The starting design is a 79-residue helical minibinder that sits against the loops of a flavodoxin from Bacillota.

Target sequence: MIKLKKMVIMLAKVMIVYASMTGNTEEIADILGEELEKYDIEVEIEECISVTPEDLLEYDGALIGGYTYDDGQLPDEFVDFYEDMADVDFSGMVCASFGSGDTFYDEFCLTVDLVETRLKEQGATVPVAGFKVDLDPDEDDVAKAEEYAKTYANALLGNA

Starting design: DRERFLRQLREIFRRYRRPIRRAGARGDEEEVLELRRREGAELLRHFEKYPGLALAREFAERVRRRLRDPELARRGFFP

Predicted starting complex, target first:
């Protein structure tokens, strides 16, 4: 007997790409992905070293995350992905950025802002400001990430 | 080996993540600090295993600096 669950058509497909040193940004990615799945969105989650920005073009949307080390330093492993984004046309995609940083420094979550700006420059629809977390996500951060995912999902699906 | 160093580092953070979050949700700032001090001590022991890796030395300096200030230690060590 074929299970009915396998016949459900997903409303959209999203890639979440992240760079994470300590697991903070990875946890944000996991929370976002789990919440998006509640809206019948198919989610794939990958580390930035495993994919290229061109790979994202097969998806309806992408959320791109990276931590910010010290005062405005991008993750070393993310630099190539970020630079290669400038060669890709994201028109037609709904995208967002996220990540962790450290409010001790003036350049809090600069990686999130740089990704958001580049997504817009390369033609993506960016419906919400980048999602930022100070160091380890606490319970309030988890709740805010879930709400962020809901807002993103509504924007992605609102034209359907 | 940088990959092994980082993989083992992430395992340390994974073990402390939920206990620290639970203590924080209860508002138990003393327990959060105690857990951060345990985490910091484990991190420093881990970094000592990699004396030839510049990244490990840099991370050790960061952890030691933050442990000296309880307010910073409670917040954590890395983004």
């Amino acid at each position: 007997m074929i299970k009915l669950k396998k016949m459900v058509i997903m409303l959209a497909k999203v890639m979440i790409v992240y760079a994470s040193m300590t697991g903070n940004t990875e946890e944000i990615a996991d929370i976002l992905g789990e919440e998006l799945e509640k809206y019948d969105i198919e989610v794939e989650i990958e580390e930035c070293i495993s994919v290229t920005p061109e790979d994202l073009l097969e998806y309806d949307g992408a959320l791109i995350g990276g931590y910010t080390y010290d005062d405005g330093q991008l993750p070393d492993e993310f630099v190539d992905f970020y630079e290669d984004m400038a060669d890709v046309d994201f028109s037609g995609m709904v995208c967002a950025s996220f990540g962790s940083g450290d409010t001790f420094y003036d350049e809090f979550c600069l990686t999130v802002d740089l990704v958001e700006t580049r997504l817009k420059e390369q033609g993506a629809t960016v419906p919400v400001a980048g999602f930022k977390v100070d160091l380890d996500p606490d319970e309030d951060d988890v709740a805010k990430a879930e709400e962020y995912a809901k807002t993103y999902a509504n924007a992605l699906l609102g034209n359907a | 080996d940088r990959e092994r160093f980082l993989r083992q580092l992430r395992e340390i953070f994974r073990r402390y993540r939920r206990p620290i979050r639970r203590a924080g949700a209860r508002g138990d700032e003393e327990e959060v600090l105690e857990l951060r001090r345990r985490e910091g001590a484990e991190l420093l022991r881990h970094f000592e295993k990699y004396p030839g890796l510049a990244l490990a030395r840099e991370f050790a300096e960061r952890v030691r600096r933050r442990l000296r200030d309880p307010e910073l230690a409670r917040r954590g060590f890395f983004p």

The binder's first helix lies along the target's M21 and T22 and reaches E27. Arginines on the other helices meet the target's acidic D70, D102, D134 and D136, while the binder's tail, F78 and P79, settles beside target T22. All structures and binding outcomes here are computed predictions, not measurements. Each step alters the working design, the best one so far.

## Step 1: R75I and P79N

Together, R75I and P79N hurt predicted binding badly. Binder R75 pairs with the target's D102 and D134, and P79 rests against target T68, Y69 and G101. With both replaced, the binder cannot be placed reliably, and neither change can be blamed alone. Both are dropped.

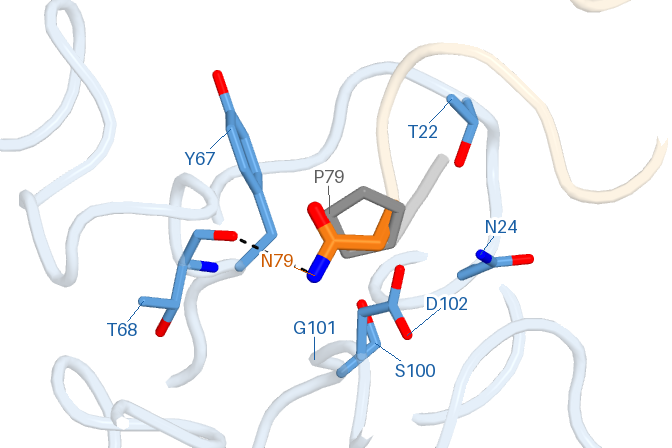
P79N near target T22, T68 and G101, with the old side chain gray, the new one orange and target residues blue. Only one of the repeated predictions is pictured each time, with dashes for its possible hydrogen bonds; the text goes by what most predictions agree on, which may be fewer bonds.

## Step 2: F13M

Predicted binding for the F13M variant is stronger than for the working design. Both side chains lean from helix 1 onto target T22, but binder L6 and L9 now reach target M21 and T22. Flexible methionine may let the helix settle better, although some hydrogen bonding is lost elsewhere. F13M is kept.

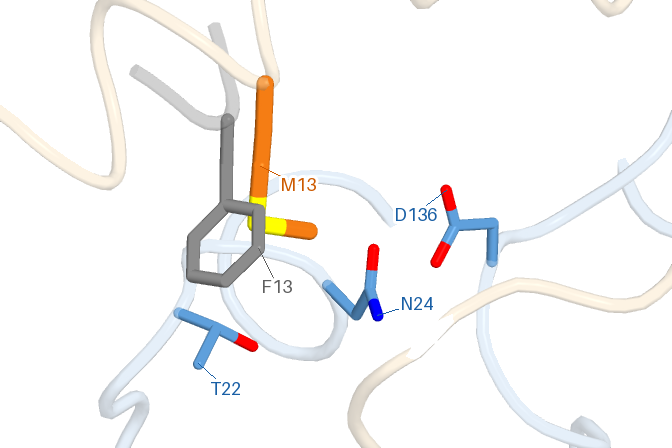
F13M with target T22, N24 and D136.

## Step 3: F78N

What F78N does is sharply reduce predicted binding. The tail's phenylalanine covers target T22 while its backbone hydrogen-bonds to target N24. Small, polar asparagine leaves no dependable binding arrangement, suggesting that the ring helps seat the tail. F78 stays.

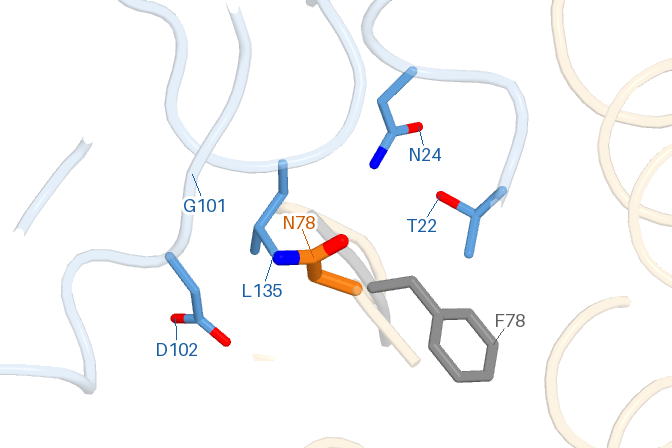
F78N with target T22, N24 and L135.

## Step 4: L9K

L9K is classed as strongly reducing predicted affinity. The leucine on helix 1 touches target T22, whereas with lysine the binder's placement becomes uncertain. Partly burying a charge there is probably costly, and L9 stays.

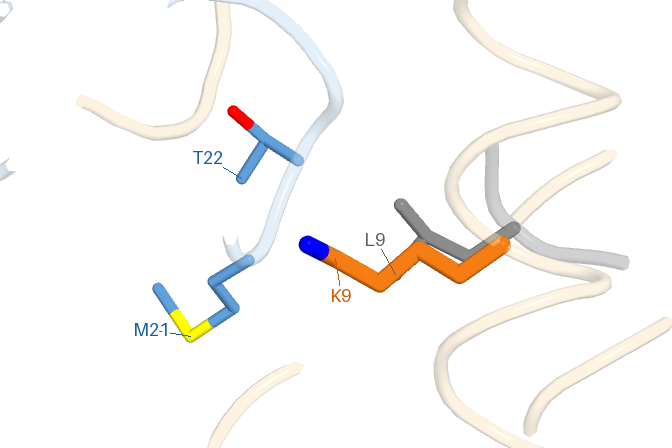
L9K beside target M21 and T22.

## Step 5: R75F

With R75F, modelled binding comes out weaker than for the working design. The arginine on helix 4 forms salt bridges to target D102 and D134 and a hydrogen bond to T103. Phenylalanine can do neither and only grazes target L135 and D136. This acidic patch appears to prefer a positive partner, and R75 stays.

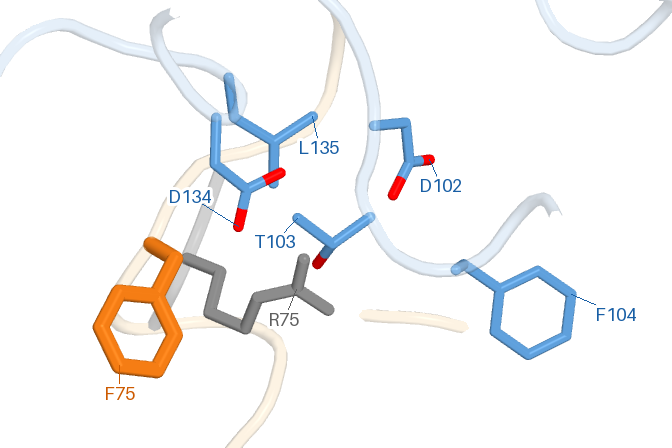
R75F with target D102, T103, D134 and L135.

## Step 6: F59I and R62K

Here F59I and R62K are examined together, and predicted binding is greatly diminished. On helix 3, F59 lies against target M21 and Y69, while isoleucine only brushes Y69. Lysine keeps R62's salt bridge to target D70 and hydrogen-bonds to Y105, but misses D102. Either loss could matter, and neither change is kept.

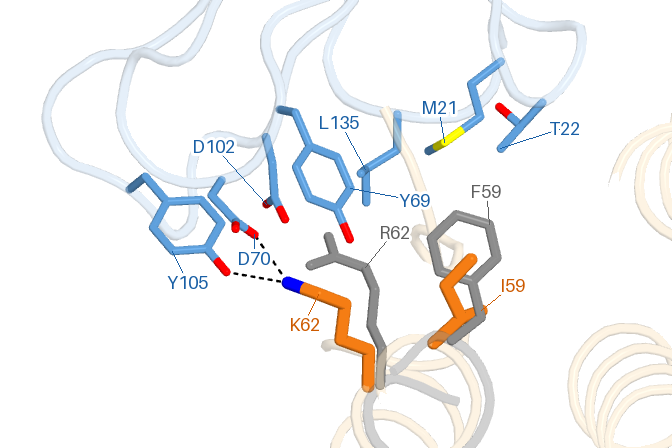
F59I and R62K with target M21, Y69, D70, D102 and Y105.

## Step 7: M13K and L72R

Evaluated as a pair, M13K and L72R help predicted binding. Where methionine simply touches target T22, lysine hydrogen-bonds to that residue's backbone and to target N24, and forms a salt bridge with D136. Binder position 72 only skims target F104 before and after, and binder R75 shifts from target D102 and T103 toward D136. The contacts point to lysine, but this step cannot divide the credit. Both changes are kept.

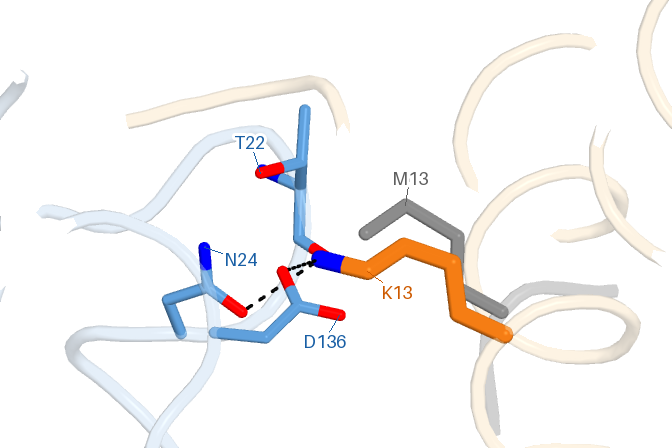
M13K with target T22, N24 and D136.

## Step 8: K13L

Computed binding strength for K13L is far lower than for the working design. Leucine still touches target T22 but gives up the hydrogen bonds and the salt bridge to target D136. Since binder R72 is unchanged, this suggests that lysine's charged tip matters in itself. K13 stays.

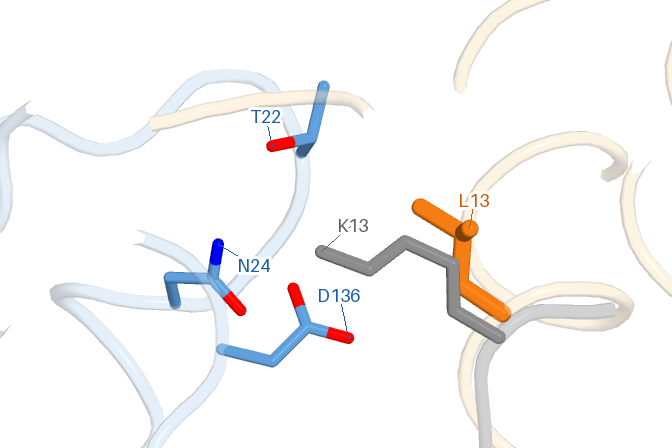
K13L beside target T22, N24 and D136.

## Step 9: R10I

R10I basically leaves predicted binding as it was. Isoleucine preserves helix 1's contact with target T22 and G23 but loses a hydrogen bond to the backbone of M21, which therefore looks dispensable. The working design keeps R10.

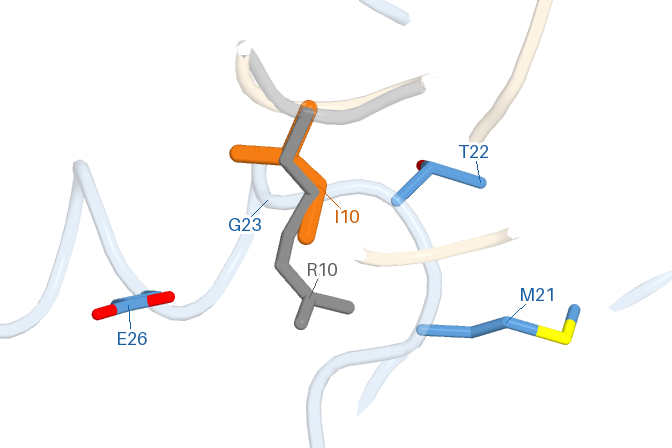
R10I with target M21, T22 and G23.

## Step 10: L6F

L6F counts as neutral for predicted affinity. Both side chains rest on target M21 near the start of helix 1, with small contact shifts elsewhere. Either hydrophobic group seems adequate, and L6 stays.

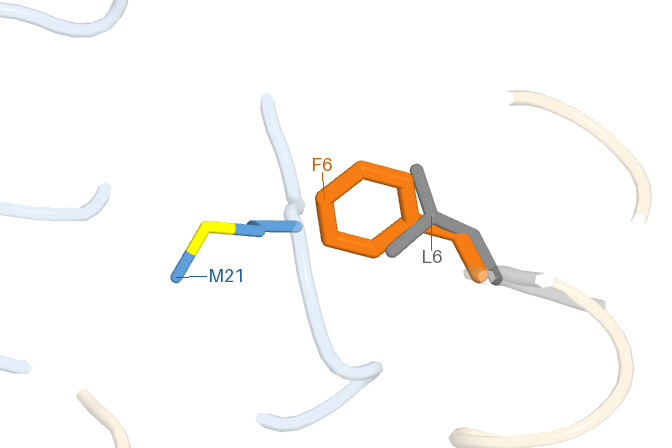
L6F beside target M21.

## Step 11: R21V

With R21V, predicted binding comes out weaker than for the working design. From helix 1, the arginine reaches the target's E27 for a salt bridge, hydrogen-bonds to the P137 backbone and lies along D138, E139 and V142. Valine retains only the E139 contact. Binder R17 takes over the backbone bond, apparently without making up the loss, and R21 stays.

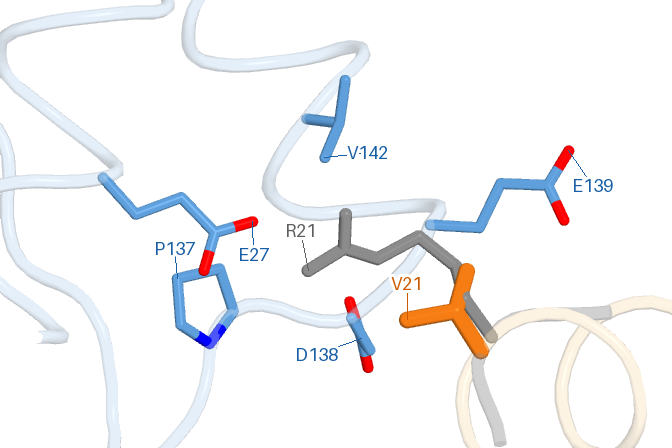
R21V with target E27, P137, E139 and V142.

## Step 12: R21S

Next comes R21S, which diminishes predicted binding. Serine hardly reaches target E139, and binder A25 loses its contact there too. As with valine, the likely problem is the missing length and charge, which polarity alone cannot replace. R21 stays.

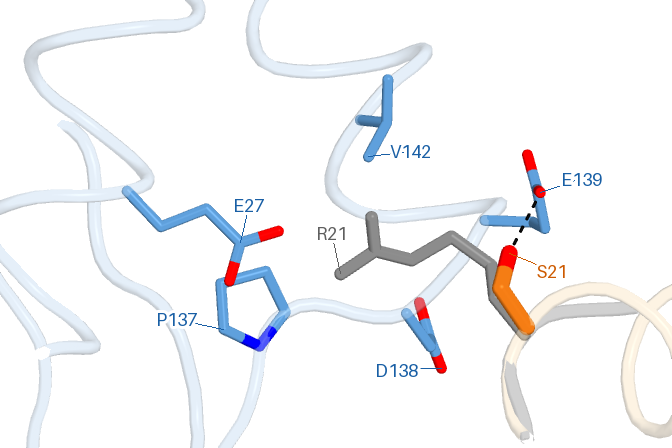
R21S with target E27, P137, E139 and V142.

## Step 13: R66S

R66S neither helps nor hurts predicted binding. Serine on helix 3 makes no lasting target contact, and the salt bridges from binder R66 and R62 to target D102 disappear. These charge pairs seem to contribute less than their appearance suggests. The change is not carried forward.

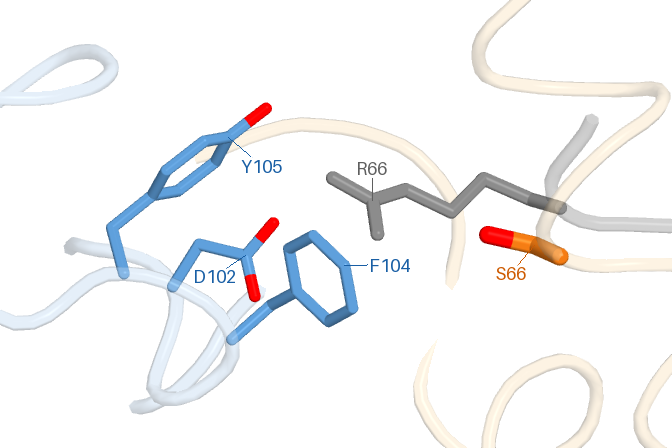
R66S with target D102, F104 and Y105.

## Step 14: L9I

Expected binding for L9I is about level with the working design. Isoleucine meets target T22 much as leucine does. Set beside L9K, this suggests that hydrophobic character matters more here than exact shape. L9 stays.

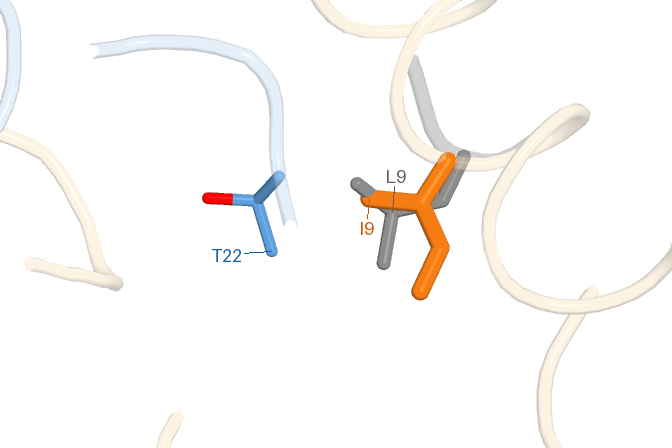
L9I beside target T22.

## Step 15: R66Y

What R66Y does is boost predicted binding. In place of the salt bridge, tyrosine both hydrogen-bonds to target D102 and lies against it, while binder R72 and P79 gain contact with target L135 and T68. Since serine is neutral here, the benefit probably comes from tyrosine's fit rather than from removing a charge. R66Y is kept.

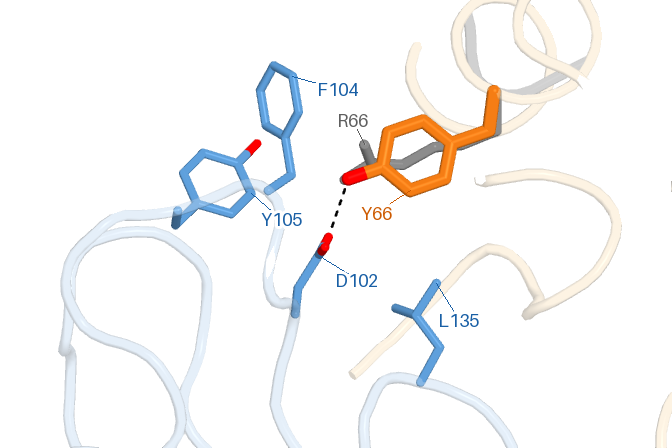
R66Y with target D102, F104, Y105 and L135.

## Step 16: F78Y

F78Y is classed as reducing predicted affinity. Tyrosine preserves the tail's contact with target T22 and its backbone hydrogen bond to target N24, so the contacts do not explain the loss. F78 stays.

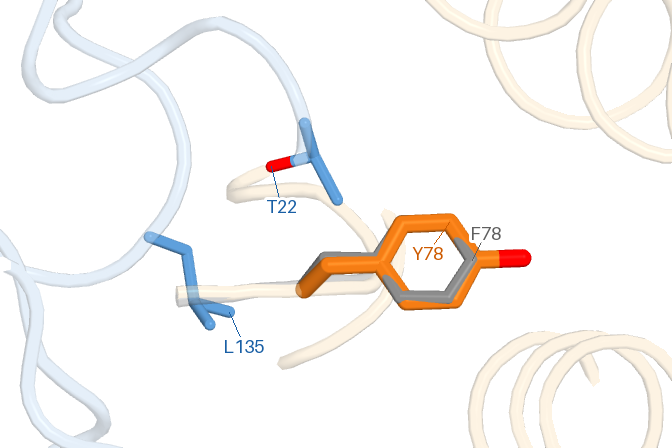
F78Y with target T22 and L135.

## Step 17: A25L

With A25L, modelled binding comes out about equal to the working design. Leucine on helix 1 makes fuller contact with target E139 than alanine does, but a greasy group probably gains little against a charged one. A25 stays.

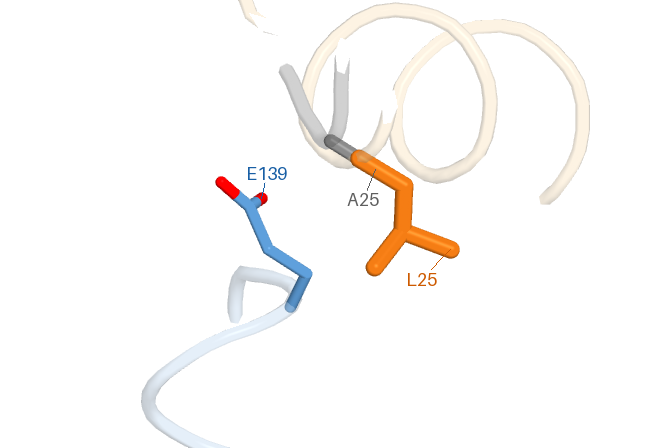
A25L beside target E139.

## Step 18: K13I

Here K13I is examined, and it diminishes predicted binding. Isoleucine only grazes target T22, losing lysine's bonds to target T22, N24 and D136. As with leucine, a nonpolar side chain seems to leave those polar groups without a good partner. K13 stays.

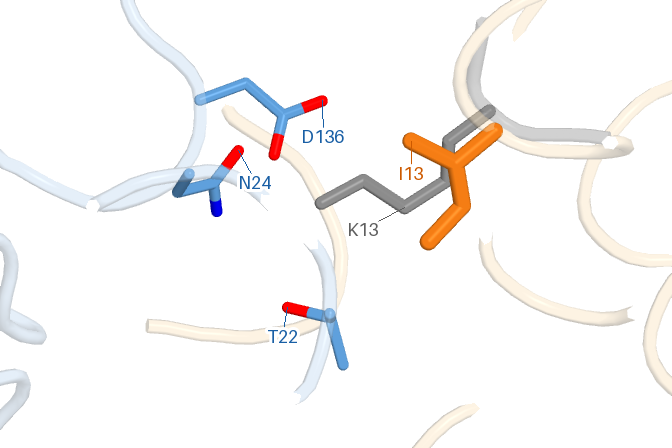
K13I with target T22, N24 and D136.

## What this target wants

The best design carries F13K (by way of methionine), R66Y and L72R. Its predicted binding is far better than the start's, and its interface is modelled with confidence.

Final design: DRERFLRQLREIKRRYRRPIRRAGARGDEEEVLELRRREGAELLRHFEKYPGLALAREFAERVRRYLRDPERARRGFFP

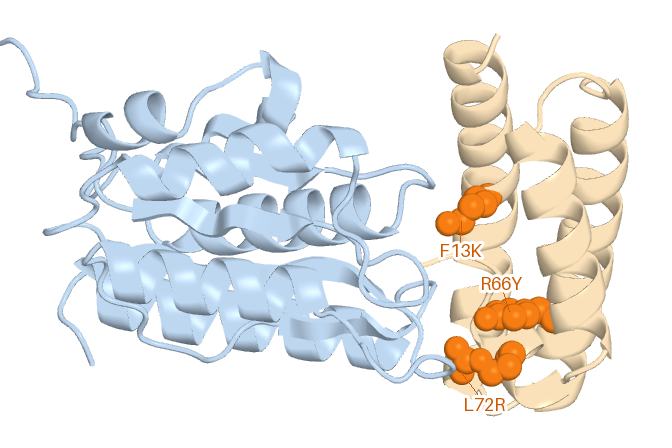
The whole final complex, with the target pale blue, the binder pale orange and side chains that differ from the start as orange spheres.

The predictions favor hydrophobic contact around the target's M21 and T22. Binder position 6 accepts leucine or phenylalanine, 9 accepts leucine or isoleucine, and 10 accepts isoleucine as well as arginine. Position 78 prefers phenylalanine even to tyrosine.

Around that patch, they favor long, positive side chains that reach the target's acids: binder K13 to target D136, R21 to E27, and R75 to D134. In the final model, binder R75 also meets target D138 and D141, while binder R72, never tested alone, pairs with target D102 and D134. Beside target D102, binder position 66 does best with tyrosine.

The predictions argue against lysine at 9, swapping K13 for a nonpolar residue, short side chains at 21 and phenylalanine at 75. Binder F59, R62 and P79 also look worth preserving, though each is changed only as part of a pair.